User: How can a small helical binder cover exposed aromatic and aliphatic side chains while accommodating the charged groups around them? That is the problem at this site on a bacterial DUF4145 domain-containing protein.

Target: MTPFVEIERGLKNSFDGKLVDELLAAYNEAKRNFYLGGLRLSAVEGGRFCEAAFRMLEQAMSGSFTPIGTQLRTEKIITALAQSTQLSESVRIHIPRALRVVYDIRNKRDTAHLGDGIDPNEQDATFVSSTLDWILAEFVRLHHGVSANQAQRIIGNLVARRAPTVEDFAGFLKVLRTDLQVSDRILLLLYERGAERASFEQLSSWVHPKMRRNLRRTLDQLEHDRAFIHSEAAAFQITKSGIQEVERKKLHDALQA

Starting binder: EKDWIEILLETFPGDKDDEFLSSLLKFNARFHKRNGRKKFLESLIQQAKDNGYDKIAEALEKI

The two are predicted to dock like this:
Amino acid sequence: MTPFVEIERGLKNSFDGKLVDELLAAYNEAKRNFYLGGLRLSAVEGGRFCEAAFRMLEQAMSGSFTPIGTQLRTEKIITALAQSTQLSESVRIHIPRALRVVYDIRNKRDTAHLGDGIDPNEQDATFVSSTLDWILAEFVRLHHGVSANQAQRIIGNLVARRAPTVEDFAGFLKVLRTDLQVSDRILLLLYERGAERASFEQLSSWVHPKMRRNLRRTLDQLEHDRAFIHSEAAAFQITKSGIQEVERKKLHDALQA
Amino acid sequence: EKDWIEILLETFPGDKDDEFLSSLLKFNARFHKRNGRKKFLESLIQQAKDNGYDKIAEALEKI
């Protein structure tokens, strides 16, 4: 909590508040999807982050930026940044290059050709995810007045606090937060399952025996009263509304425990 | 079809000791180390060596 709030507040002192909100929301979404999507490149959505970051670079360069919702002219922005000699080398060159790397890995990588049991898709996803960390750390370094080591520590603490709140033990899912009520635990478990869904029997086995007594009632309320989950063919899946509720309540954030 | 390190080489063609590139790769290496991903960390280090980033590879070995 504290490191994320410090990052948000510091960036909003230098940049438009809506841009900062968009950057951080996209960052959190990308990190969540990276962890919950099995470390797959397709799960790491960097485009939304890059669009916010480019607008922040525009603002650093000229004091204004392409309105959110209007198509960016990214190549023109990159060219103009390189020519803006009054800006730091990171703003002019390094951040734009890192943003280009994010796009290029997603667009140009073939999944073939790492041996030794290394999944190239997972390698690429991890590299993209850590590149987003680097970009955020560099914005913090440049716009909070802190050293590179301090920025790296701040982002490192943020990444550590984004560690998974559900752990998989060979198909058994364990909620690691100890402060959640049963409905929030179920929602978090289904958030972790995503498109794979979970049966009643799976959910029952993944919760404490004392919570099983009311499990059907809890599932009925989550589906029919709140529309946070959907049941079909004896299995349950989180809805888009349920995903938004997990994020709103920060159930997926280990720091809330 | 390009390797992620070939993409980096196109981005940083002149300086294999670049502090920015080293910092970027350290973020990736720290993730692998923190999560017990020894094969991925070893692969990253070897790819840096294979592409002539010897000083960066040494720095990654010390993570």

Reply: The starting model lays the binder's first two helices across target I105, F127 and W134, with its third near target I118 and E122. All structures and effects here are computed, and none has experimental confirmation.

User: Rate L25R as a change to the binder.

Reply: Very harmful, the prediction says. L25, in helix 2, rests against target F127. With arginine, no reliable binding arrangement emerges, perhaps because a charge suits this nonpolar spot poorly. The starting design remains the parent.

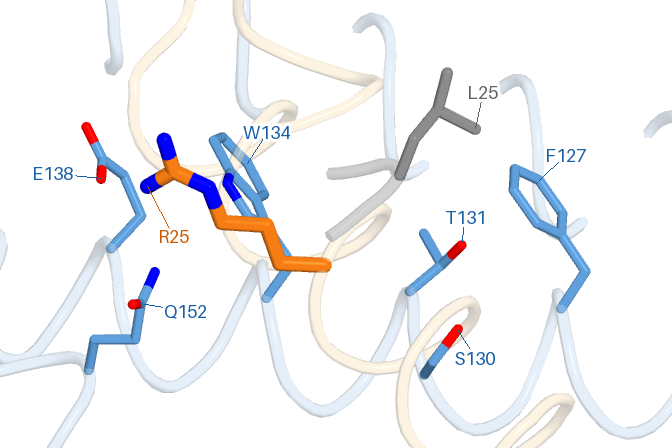
L25R laid onto the parent's pose near target F127 and W134, with the old side chain gray, the new one orange and target residues blue. In every panel, a dashed line is a polar contact in that particular model; only those that persist from model to model count as bonds in the text.

User: Is binding preserved, improved or reduced following F40Q?

Reply: Preserved, as modelled. F40, in helix 3, touches target I118, E122 and Q123, while glutamine keeps only Q123. A ring seems dispensable, but the candidate offers no gain and is set aside.

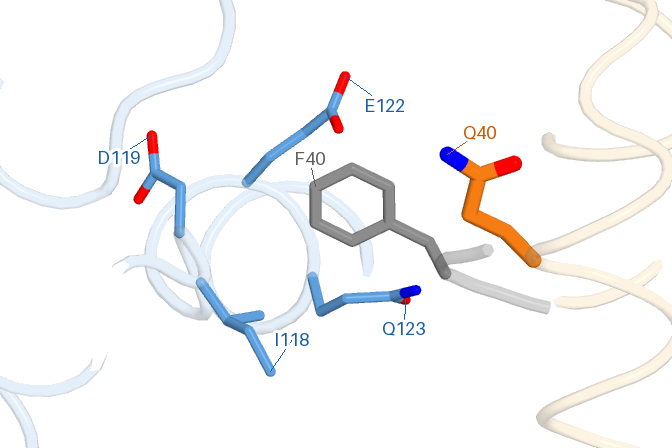
F40Q beside target I118, E122 and Q123.

User: What verdict would you give F40V?

Reply: Unfavorable; predicted binding goes down, and the binder's placement becomes uncertain. Since glutamine is tolerated, short, branched valine may lack the reach this position needs.

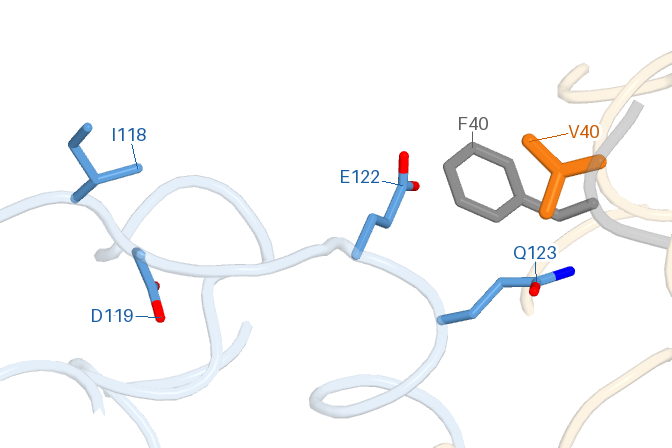
F40V with target I118, E122 and Q123.

User: How does K2D rate?

Reply: Harmful, most likely. K2, in the opening loop, grazes target K108 and R109, and aspartate grazes only K108. Binder T11 also loses its backbone hydrogen bond to target R97, but these small changes do not clearly explain the predicted decline.

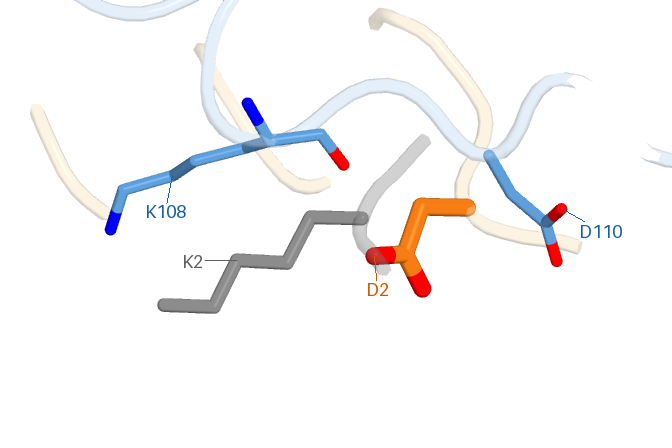
K2D near target K108 and D110, with the old binder laid onto the new pose.

User: What happens to binding after R37V?

Reply: It is sharply reduced in the prediction. R37, in the loop before helix 3, forms a salt bridge with target E122. Valine cannot supply that charge pairing, which may be why the model finds no dependable placement.

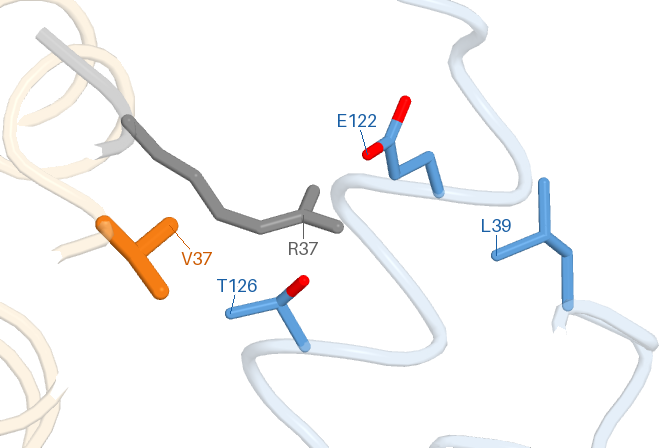
R37V near target L39, E122 and T126.

User: Your verdict on F40Y?

Reply: Favorable; computed binding goes up. Tyrosine retains the contacts with target I118, E122 and Q123 and adds hydrogen bonds to E122 and the backbone of D119. Its hydroxyl probably satisfies polar groups that phenylalanine cannot. This candidate becomes the parent.

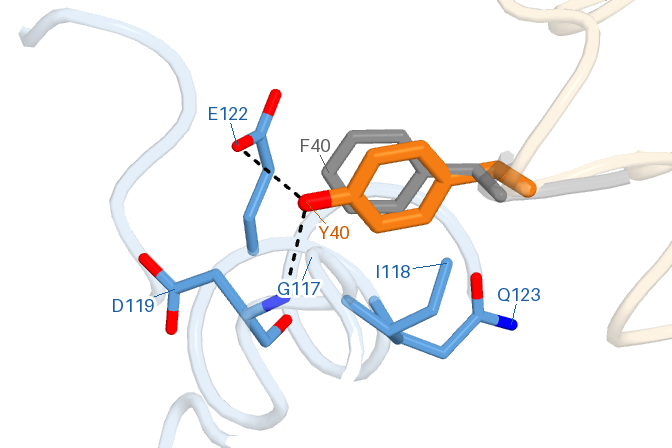
F40Y among target I118, D119, E122 and Q123.

User: Rate F27Y.

Reply: Neutral, most likely. Either ring in helix 2 lies against target D133, W134, A137 and Q152. Tyrosine loses touch with target I155, and binder R30 loses its hydrogen bond to Q152. This hydroxyl finds no evident partner and is not kept.

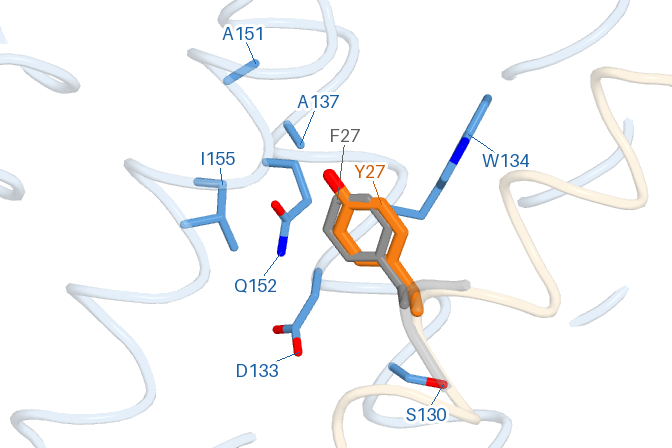
F27Y beside target D133, W134, A137 and Q152.

User: Does R34H preserve, improve or reduce binding?

Reply: It is expected to preserve it. R34, in helix 2, only brushes target G156, whereas histidine meets target L255. Elsewhere, binder I7 gains contact with target K108 and binder T11 loses its bond to target R97. The position looks peripheral, and the parent stands.

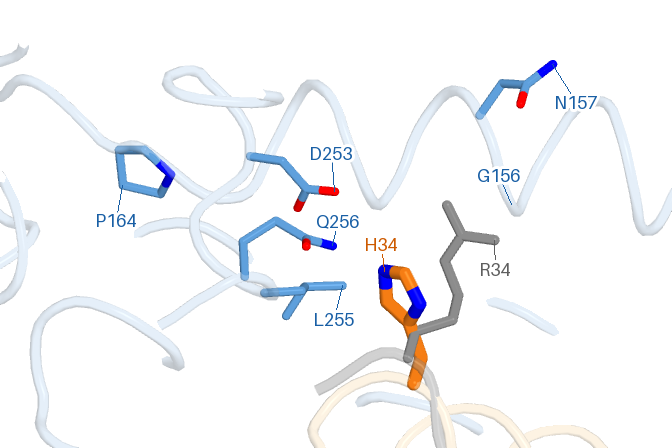
R34H near target G156 and L255.

User: What is the verdict on R37K?

Reply: Neutral; modelled binding is flat, so arginine stays. Lysine makes less surface contact with target E122 but maintains the salt bridge. Alongside the valine result, this suggests that a long, positive side chain is what matters.

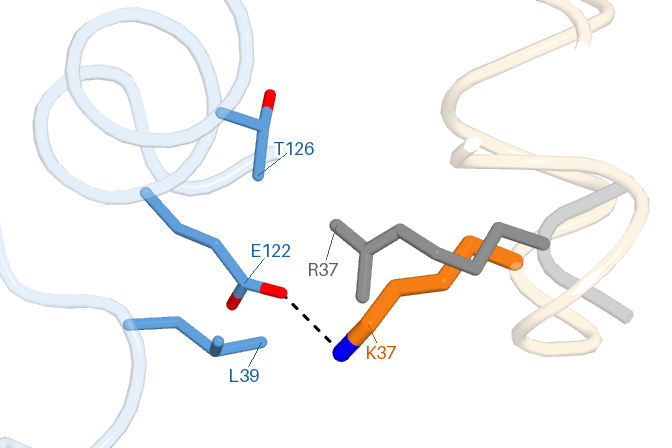
R37K with target L39, E122 and T126.

User: How would you rate W4L?

Reply: Beneficial, most likely. Leucine in helix 1 touches target Q123 and F127, as tryptophan does. Binder I7, F12 and K39 gain contact with target K108, V101 and I118 respectively, while I7 leaves target D104 and binder T11 leaves target R97. The smaller side chain may let the binder settle better. The parent now carries F40Y/W4L.

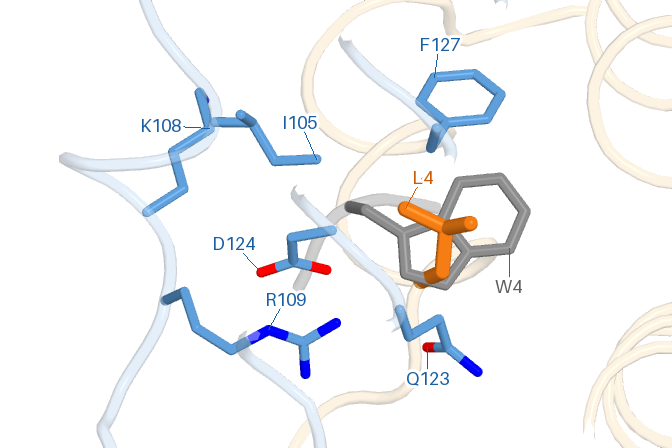
W4L near target I105, Q123 and F127.

User: How does binding fare following S23G?

Reply: It is predicted to fall. S23, in helix 2, sits against target W134 and hydrogen bonds to it, while glycine scarcely reaches it. The lost bond is a plausible cause, and glycine can also loosen a helix.

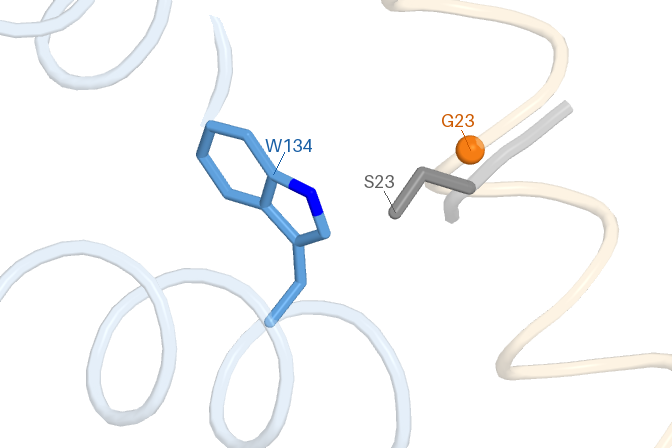
S23G beside target W134.

User: What verdict does D17Y get?

Reply: Neutral; expected binding is level, and the parent is unchanged. Loop residue D17 has no consistent partner, whereas tyrosine reaches target I93 and H94. Binder T11 regains target R97, but binder L24 loses target F127, among other exchanges. Gains and losses may cancel.

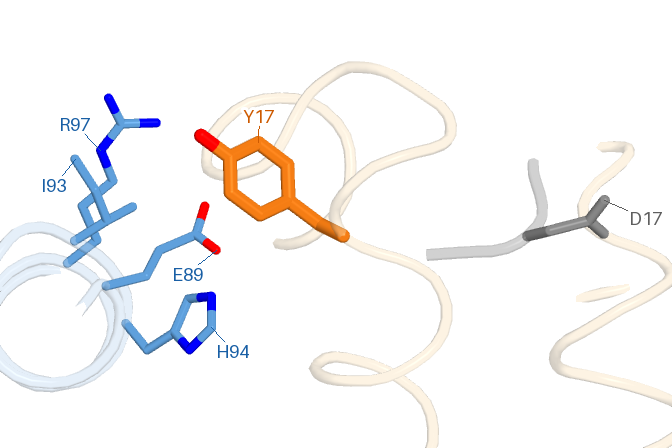
D17Y near target I93 and H94, with the old binder laid onto the new pose.

User: Rate N28Q.

Reply: Strongly harmful, by prediction. N28, in helix 2, hydrogen bonds to target T126 and S130 while touching F127. Glutamine still touches T126 and F127 but bonds instead to the backbone of target Q123. Its extra methylene probably carries the amide out of register.

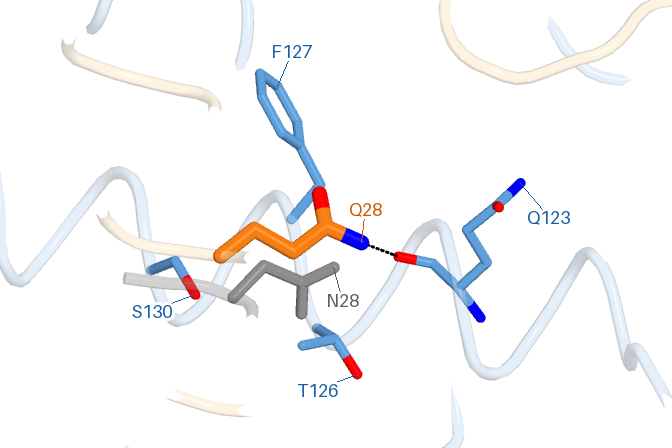
N28Q among target Q123, T126, F127 and S130.

User: Is binding preserved, improved or reduced with L24V?

Reply: Preserved, in the model. Both side chains meet target F127 and W134 from helix 2, and with valine, binder N28 gains contact with target S130. Either aliphatic residue seems to suit this aromatic surface, and leucine stays.

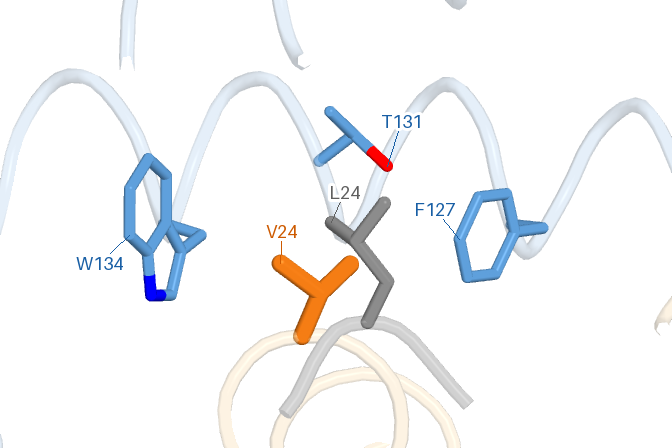
L24V near target F127, T131 and W134.

User: What verdict would you give I7D?

Reply: Favorable; predicted binding rises. I7, in helix 1, lies against target K108 and R109, and aspartate instead forms a salt bridge with K108. The binder also shifts: its K2 backbone bond moves from R109 to K108, its L4 trades target Q123 for D104, and its D3 approaches the like-charged target D124. Charge pairing plausibly helps, though the repositioning may contribute. The substitution is kept.

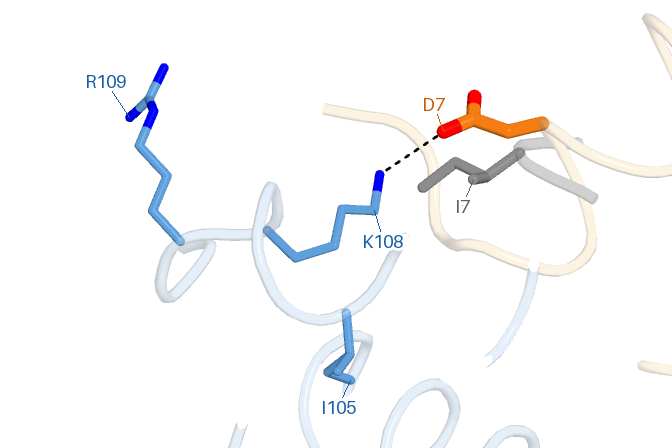
I7D near target I105, K108 and R109.

User: Which design comes out best overall?

Reply: The one carrying F40Y/W4L/I7D, with a confidently modelled interface and predicted binding far above the start.

Its sequence: EKDLIEDLLETFPGDKDDEFLSSLLKFNARFHKRNGRKKYLESLIQQAKDNGYDKIAEALEKI

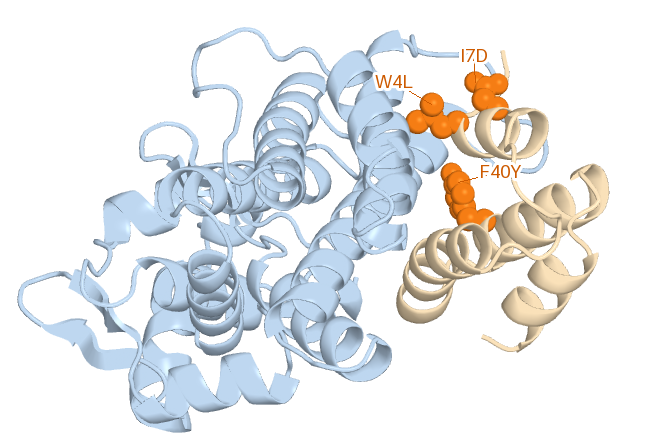
The whole final complex, with the target pale blue, the binder pale orange and side chains that differ from the start as orange spheres.

User: What does this target want from a binder?

Reply: The predictions favor nonpolar cover for target F127 and W134, supplied by binder L4, L8, F20, L24, L25 and F27. Leucine does better than tryptophan at position 4, while valine is tolerated at 24 and tyrosine at 27.

Around that core, they favor well-placed polar groups on the binder: asparagine at 28 for target T126 and S130, serine at 23 for W134, arginine or lysine at 37 for E122, tyrosine at 40 for E122 and the D119 backbone, and aspartate at 7 for K108. Binder positions 17 and 34 appear more forgiving.

The substitutions to avoid, on these predictions, are above all arginine at 25, glutamine at 28 and valine at 37, followed by valine at 40, glycine at 23 and aspartate at 2.